A binder for the protein kinase domain protein from Akkermansia faced a surface that mixed exposed strand backbone with nonpolar and charged side chains. The problem was to cover that surface closely while repaying the cost of stripping water from its polar groups. All structures and binding outcomes described here were predicted by computation, and none was measured.

Target sequence: MYIIPLPEGVKLGAYQLESVYSLDPYYCIYKAQDRKSGEGVLVQEFAPVSMVSREAREFDFAAVPGKEAAFAKMLERFLKFYSTAAELSHASLGKVLGVYRVLGSGIAVHEMPPEGASLPEKMKDLAGMSSDRLEKKMMLLLDAVSYMHERNVLHGNISLNSIFWDEARQNMVIQGMFCLLERERDVQTTVVHDVNVAAPETLLKGGAYDSRAEVYSLASCFYFLITGEPLIRGDQRFCSAHQTGLASDRHLQSRYSSGFLKSLDRALQVRREDRFASASVWINELKKRA

Starting sequence of the 83-residue minibinder: MTKRKETYKNKDGVVAIVTITEEDDYVRMEIRSPKPPNTYSSLMTFDAEGLSEEEVEKLIEQDLYKALFNFLRNLGIKPDRLN

A model of the two together, with the target as the first chain:
């Protein structure tokens, strides 16, 4: 049995729900409309399948017996994470518009991602961009993740499907922040949303998700952008001791700066100790060489 | 170690391949949807350290399959017994 999502038309403060956008173990995410402005948004409802239940005719969540304290603790972490995220502002970071307590749980409201504009969907269009311009757009994404890491915030969901081309802004924008609950002793489930870009340690038992995992995942997205092919899965790279070799590729050298390519090879080191400690360290190393 | 594979498909040909691995201290589920230009793949690890066999069985029946059904719905696949 899964969590029953809220029906179309439900009003949660300023927002009216339209349809289910996505479901995962922790969240029901809806397309919704801001009733005052008419703008589309995503409403992310905290709905952990292991801790709560909801009947088809009732909107309020009821904690599963024995899970009441765990749910309350995780709800407070959800609210705190997205309250912090709502204070963030960066040109390449999708906005969190607010966070609210509702229906015995909570919601976070996000600006609508550009439809049909994820990296895989836009790859042909992006391949037509000059390499110099594309490198600058990738540097803006790195700057956005650095901005988060400087504030002790992890994105939690860096993937090919969380980075979008925003035509109006003429920028790539990373969106879909995920509150990571696996570091809490009451949480028994971790989720890797995109295995193709995930750091090797997050695919192996015992590895912790931290800023070094995000350095890897962002660099893996950049690998896809500059080569046109996804990088081999991190667990397979670990087993084969695979090296990327981007800085020694003559075709890439003719298109992208040497410093940038060298930094990708370091960011993609299989052992997390060999990578930049954070996106902040990564971009500062690049700036020193510029 | 126990490992099994389940396959789910909808009428439109969208396929999800699910691998469930049980180890001494965790249960892991990988969901793959082979789809051009990329294969989309998610991995969930359910910590089972210190759990009894009964608690692991409950974890699988109540948490793992709920999460699986949410992912299948995101792929447009209605779960059933036909795999």
């Amino acid at each position: 049995m899964y969590i029953i999502p809220l029906p179309e038309g439900v009003k949660l403060g300023a927002y009216q729900l339209e349809s289910v956008y996505s479901l995962d173990p922790y969240y029901c995410i809806y397309k919704a409309q801001d009733r005052k402005s008419g703008e589309g948004v995503l409403v992310q409802e905290f709905a952990p399948v292991s801790m709560v239940s909801r009947e088809a005719r009732e909107f309020d969540f009821a904690a599963v017996p024995g899970k009441e304290a765990a749910f309350a603790k995780m709800l407070e972490r959800f609210l705190k994470f997205y309250s912090t995220a709502a204070e963030l502002s960066h040109a390449s970071l999708g906005k969190v518009l607010g966070v609210y307590r509702v229906l015995g749980s909570g919601i976070a409201v996000h600006e609508m991602p550009p439809e049909g504009a994820s990296l895989p969907e836009k790859m042909k269009d992006l391949a037509g961009m000059s390499s110099d311009r594309l490198e600058k757009k990738m540097m803006l994404l790195l700057d956005a993740v650095s901005y988060m890491h400087e504030r002790n915030v992890l994105h939690g969901n860096i993937s090919l499907n969380s980075i979008f081309w925003d035509e109006a802004r003429q920028n790539m924008v990373i969106q879909g922040m995920f509150c990571l609950l696996e570091r809490e002793r009451d949480v028994q489930t971790t989720v890797v949303h995109d295995v193709n870009v995930a750091a090797p340690e997050t695919l192996l038992k015992g590895g912790a998700y931290d800023s070094r995992a995000e350095v890897y995942s962002l660099a893996s997205c950049f690998y896809f952008l500059i080569t046109g092919e996804p990088l081999i899965r991190g667990d397979q790279r670990f087993c084969s001791a695979h090296q990327t070799g981007l800085a020694s590729d003559r075709h890439l050298q003719s298109r992208y700066s040497s410093g940038f390519l060298k930094s990708l090879d370091r960011a993609l080191q299989v052992r997390r100790e060999d990578r930049f400690a954070s996106a902040s360290v990564w971009i500062n190393e690049l700036k020193k060489r510029a | 170690m126990t490992k099994r594979k389940e396959t789910y498909k909808n009428k439109d040909g969208v396929v999800a391949i699910v691998t469930i691995t049980e180890e001494d201290d965790y249960v892991r589920m990988e969901i793959r949807s082979p789809k051009p230009p990329n294969t989309y793949s998610s991995l969930m690890t359910f910590d089972a350290e210190g759990l009894s066999e009964e608690e692991v069985e409950k974890l699988i029946e109540q948490d793992l399959y709920k999460a699986l059904f949410n992912f299948l719905r995101n792929l447009g696949i209605k779960p059933d017994r036909l795999n």

## Candidate 1: Thr39Ile and Met44Val

Thr39Ile, in a binder loop, and Met44Val, in the fourth strand, were together predicted to boost binding. Threonine had only grazed target Asn196, whereas isoleucine lay against target Pro120 and Phe224 and made a backbone hydrogen bond to Asn161. Val44 kept methionine's contact with target Val191 but lost Pro25. The loop's new nonpolar packing was a plausible cause, although neither replacement was tested alone. Both entered the working design.

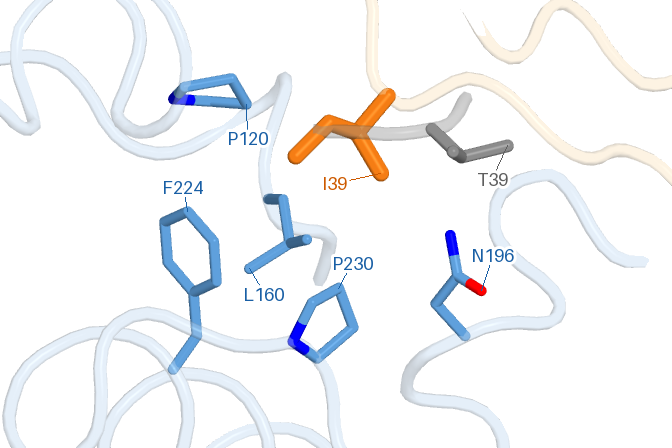
Thr39Ile, with the old side chain gray, the new one orange, and target residues including Pro120, Asn196 and Phe224 blue. Throughout, dashed lines are the polar contacts of just the one model drawn; the text follows the consensus of the predictions, so the two can differ.

## Candidate 2: Asn74Tyr

With Asn74Tyr in its helix, the binder was predicted to bind far worse. Asparagine had rested against target Ser22 and Leu23 and hydrogen-bonded to the Leu23 backbone. The bulky ring may not have fitted there, but no reliable pose emerged to confirm this. Asn74 stayed.

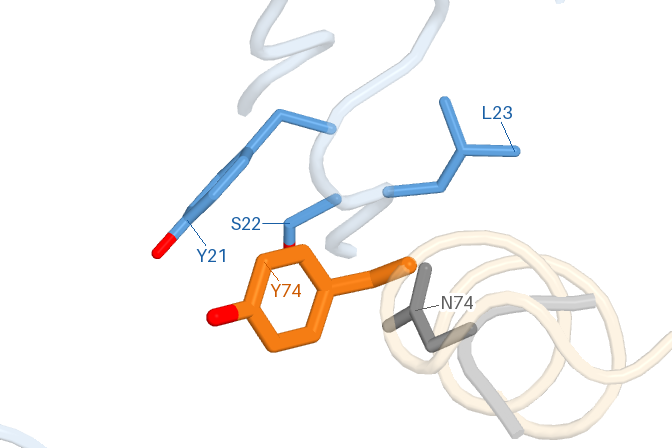
Asn74Tyr beside target Tyr21, Ser22 and Leu23.

## Candidate 3: Ile39Lys

The loop replacement Ile39Lys was predicted to diminish binding. Lysine preserved the backbone hydrogen bond to target Asn161 but gave up the packing against Pro120 and Phe224. This suggested that those nonpolar rings preferred a hydrocarbon neighbor to a charged one, and isoleucine was retained.

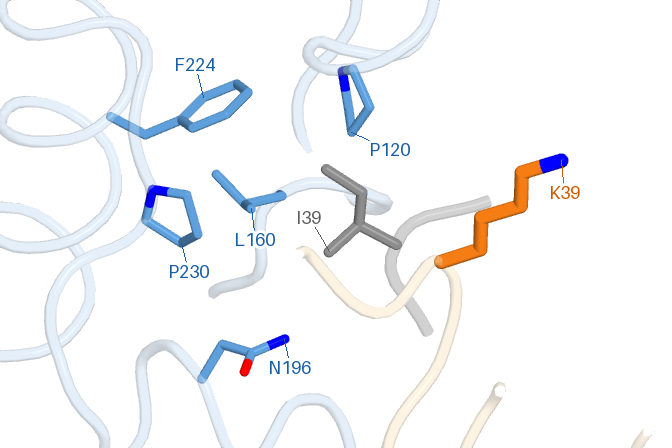
Ile39Lys near target Pro120, Leu160 and Phe224.

## Candidate 4: Leu43Phe

A weaker binder was expected from Leu43Phe, in the fourth strand. The backbone hydrogen bond to target Val192 survived, and the ring added contacts with target Val195 and Leu203. These gains did not explain the decline. The replacement was dropped.

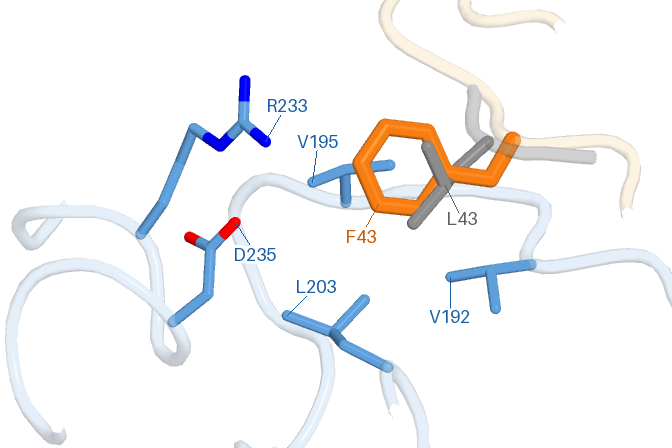
Leu43Phe among target Val192, Val195 and Leu203.

## Candidate 5: Leu43Glu and Lys66Ala

Combining Leu43Glu in the strand with Lys66Ala in the helix left predicted binding about the same. Glu43 kept the backbone bond to target Val192 and formed a salt bridge with Arg233. As the binder shifted, position 66 exchanged target Met1 and Tyr2 for Leu23. Either both effects were small or they cancelled, and the pair was not adopted.

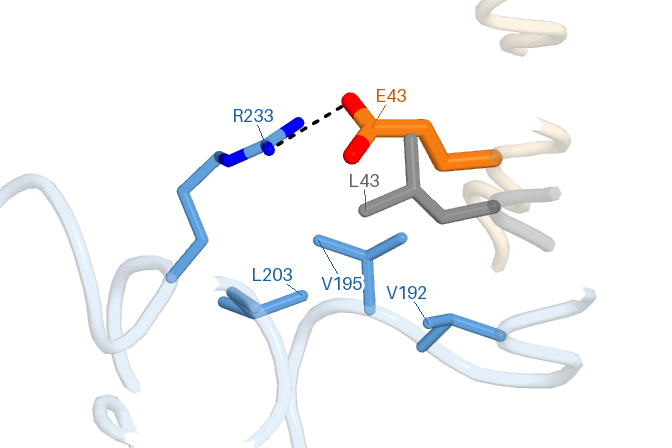
Leu43Glu with target Val192, Leu203 and Arg233.

## Candidate 6: Arg73Glu

The candidate carrying Arg73Glu in the helix was predicted to bind worse. Arginine had only brushed target Tyr2, Pro5 and Leu23, and glutamate found no lasting partner. Elsewhere, binder Lys66 lost target Met1 and Tyr2, and binder Ser42 lost its hydrogen bond to the target His193 backbone. The charge reversal may therefore have acted indirectly. Arginine remained.

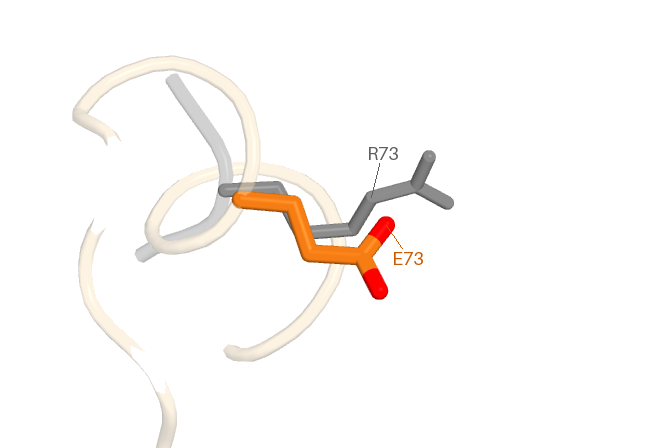
Arg73Glu, with no target residue near enough to be drawn.

## Candidate 7: Pro37Val and Ala67Met

Pro37Val in the loop and Ala67Met in the helix were jointly predicted to diminish binding. Position 37 moved from target Glu121 to Pro120, while methionine pressed against target Pro25 and Thr189, where alanine had scarcely reached Pro25. However, binder Phe71 lost its own contact with that proline, and binder Ile39 lost its bond to target Asn161. Either replacement could have been responsible, and neither was kept.

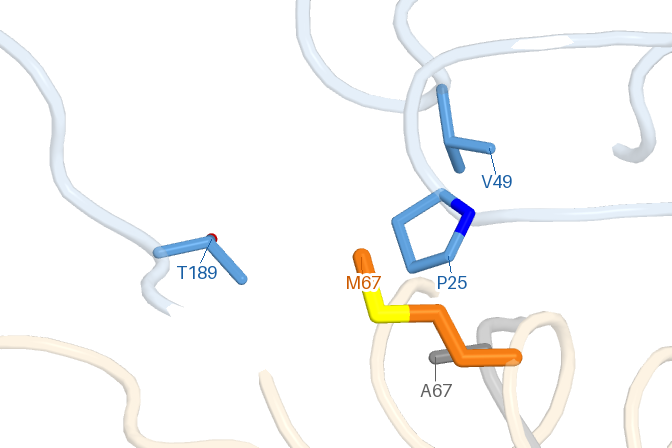
Ala67Met facing target Pro25, Val49 and Thr189.

## Candidate 8: Lys66Ala

On its own, Lys66Ala was expected to give a stronger binder, and it joined the working design. Lysine had lain against target Met1 and Tyr2, whereas alanine met target Leu23 and Asp24 in a shifted pose. The backbone of binder Ile39 switched from target Asn161 to Asn196, and binder Asp47 lost its backbone bond to target Gln188.

The small side chain probably let the helix settle differently. Because candidate 5 differed only by Leu43Glu, that glutamate appeared to have cancelled the benefit despite its salt bridge.

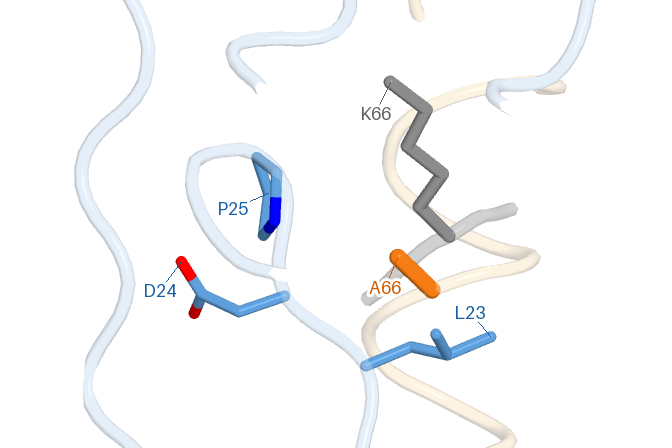
Lys66Ala beside target Leu23, Asp24 and Pro25.

## Candidate 9: Tyr40Leu and Ser41Leu

The adjacent loop replacements Tyr40Leu and Ser41Leu were predicted to diminish binding sharply. Tyr40 had hydrogen-bonded to the target His193 backbone and touched Asp194, while Ser41 had paired backbone to backbone with target Val195. The variant could not be placed reliably. Lost hydrogen bonding or crowding might have contributed, but the two replacements could not be judged separately. Both were discarded.

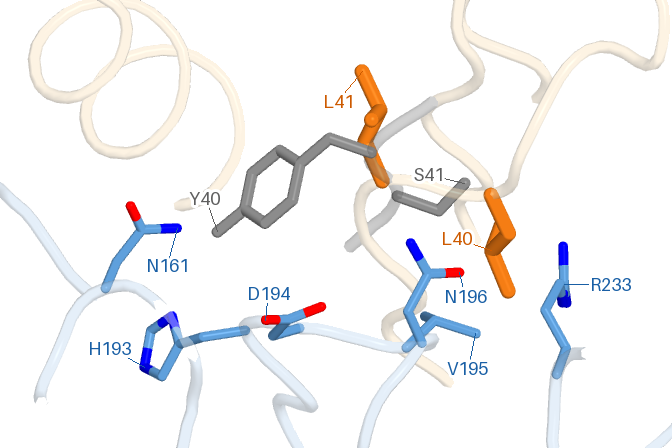
Tyr40Leu and Ser41Leu along target His193, Asp194 and Val195.

## Candidate 10: Asn70Gly

Predicted binding was essentially unchanged by Asn70Gly in the helix. Asparagine had contacted target Ser22 and hydrogen-bonded to His193, whereas glycine merely skimmed Leu23. The binder moved, bringing its Ile39 onto target Phe224 and its Phe46 onto target Thr189, which may have compensated. The working design kept asparagine.

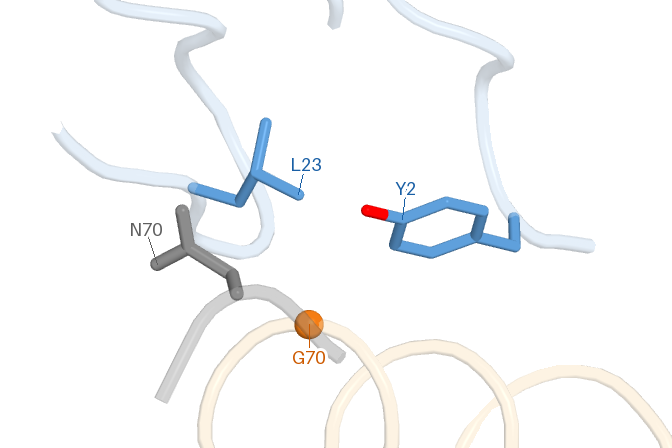
Asn70Gly near target Tyr2 and Leu23.

## Candidate 11: Arg73Phe

The helix variant Arg73Phe was expected to be neither a stronger nor a weaker binder. In the working design's pose, arginine now lay against target Tyr21 and hydrogen-bonded to its backbone. Phenylalanine instead met target Val20 and Leu23 as the pose shifted. Nonpolar packing seemed a roughly even trade for the polar contact, and the replacement was not carried forward.

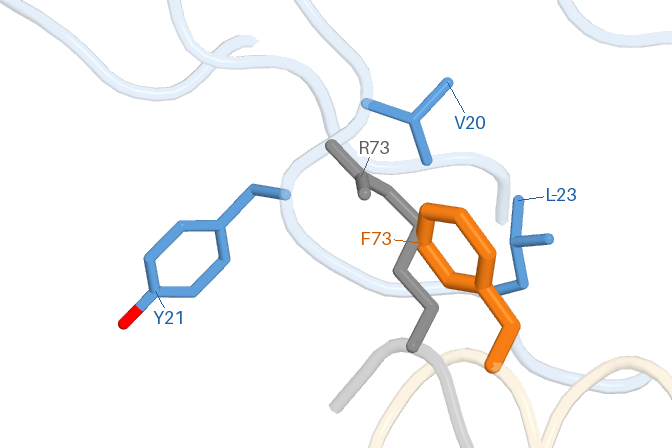
Arg73Phe with target Val20, Tyr21 and Leu23.

## Candidate 12: Ser42Asp and Asn74Asp

A far weaker binder was expected when Ser42Asp, in the fourth strand, accompanied Asn74Asp, in the helix. Serine had touched target His193 and hydrogen-bonded to its backbone, while Asn74 had by now come to rest against target Asn161. No dependable pose was found for the variant. Burying either new carboxylate could have been costly, since charged groups hold water tightly. Both were rejected.

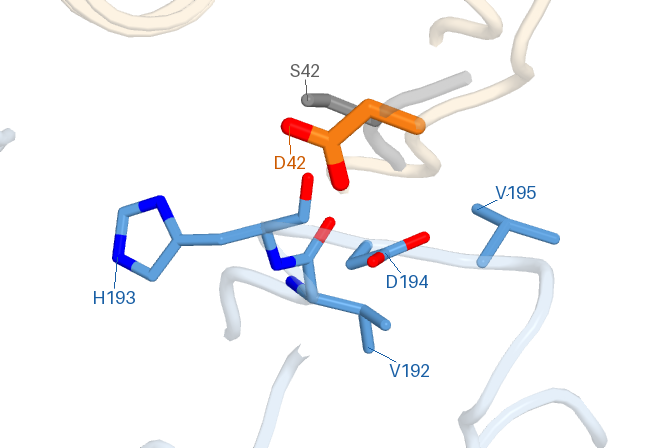
Ser42Asp alongside target Val192, His193, Asp194 and Val195.

## Candidate 13: Asp63Leu

With Asp63Leu in the helix, the binder was predicted to bind better, and this became the working design. Aspartate had touched target Pro25 and Thr189, hydrogen-bonding to the latter. Leucine lay against target Pro25 and Thr190, probably covering this patch without the cost of burying a charge. The binder loop also rearranged: its Ile39 regained target Pro120 and Phe224, while its Tyr40 and Ser41 lost their hydrogen bonds to the target backbone.

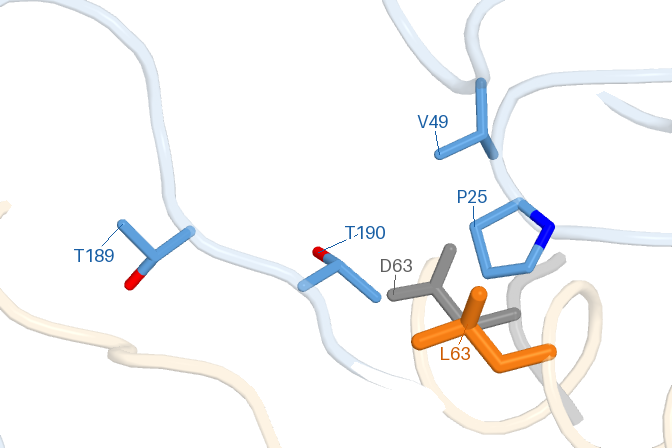
Asp63Leu among target Pro25, Val49, Thr189 and Thr190.

## Candidate 14: Arg28Ser and Asp47His

Arg28Ser and Asp47His, in the third and fourth strands, made little difference to predicted binding. Serine lost arginine's salt bridge with target Asp235 and hydrogen bond to the Leu203 backbone, but also escaped the like charge of target Arg233. His47 paired with the backbone of target Gln188, where aspartate had bonded to both Gln188 and Thr189. Gains and losses may have balanced, and neither replacement was retained.

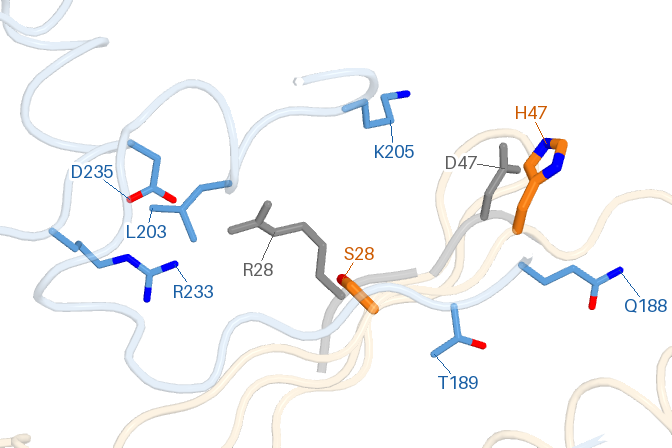
Arg28Ser and Asp47His with target Gln188, Thr189, Leu203, Arg233 and Asp235.

## Candidate 15: Leu59Val

Shortening a helix side chain through Leu59Val was predicted to diminish binding. Leucine had made only glancing contact with target Val49 and Gln188, and valine made none that persisted. So small a local loss explained little, although distant interactions also disappeared, including the salt bridge between binder Arg28 and target Asp235. Leucine stayed.

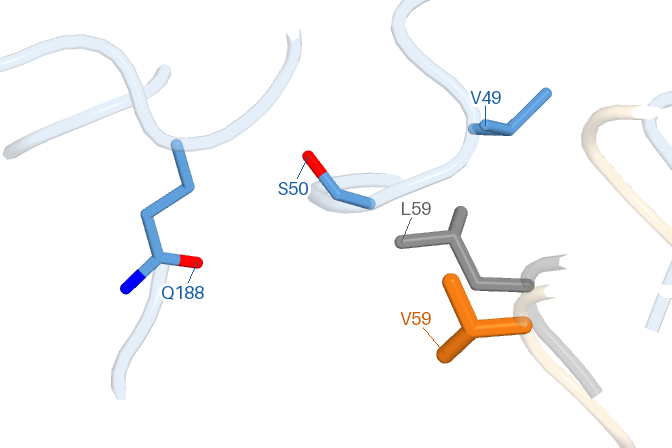
Leu59Val near target Val49, Ser50 and Gln188.

## Candidate 16: Leu63Met

The helix variant Leu63Met was predicted to bind worse and was set aside. Methionine kept the contact with target Pro25 but traded Thr190 for Val49 and Thr189, while binder Asn38 lost its backbone bond to target Asn196. Nonpolar character alone thus seemed insufficient at position 63, where branched leucine may have fitted better than flexible methionine.

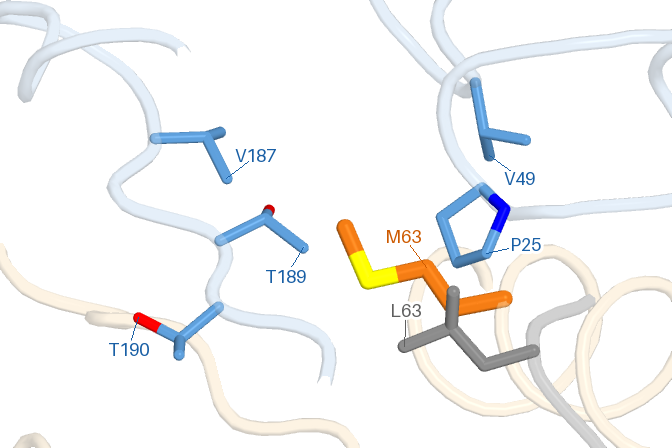
Leu63Met among target Pro25, Val49, Thr189 and Thr190.

## The resulting design

Candidate 13 was the best overall. It carried Thr39Ile, Met44Val, Asp63Leu and Lys66Ala and was predicted to bind far better than the starting design, with a confidently modelled interface.

Final sequence: MTKRKETYKNKDGVVAIVTITEEDDYVRMEIRSPKPPNIYSSLVTFDAEGLSEEEVEKLIEQLLYAALFNFLRNLGIKPDRLN

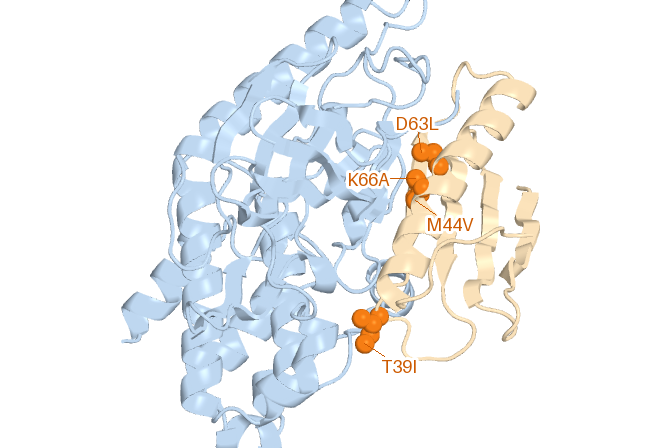
The final complex, with the target pale blue, the binder pale orange and the side chains that differ from the start as orange spheres.

The predictions favored a binder that combined backbone pairing with well-fitted nonpolar side chains. Binder Leu43, Thr45 and Asp47 paired with the backbone of target His193, Val191 and Thr189, and binder Val44 lay against target Val192. The preferred side chains were isoleucine at 39 against target Pro120 and Phe224, leucine at 63 against target Pro25 and Thr190, and a small alanine at 66 against target Leu23. Binder Glu30 supplied a salt bridge to target Arg233, although its contribution was never tested.

The predictions disfavored lysine at binder position 39, phenylalanine or glutamate at 43, valine at 59, methionine at 63, glutamate at 73, and the pairing of Val37 with Met67. The largest predicted losses came from tyrosine at 74, leucines together at 40 and 41, and aspartates together at 42 and 74, which argued for keeping the binder's uncharged polar Tyr40, Ser41, Ser42 and Asn74.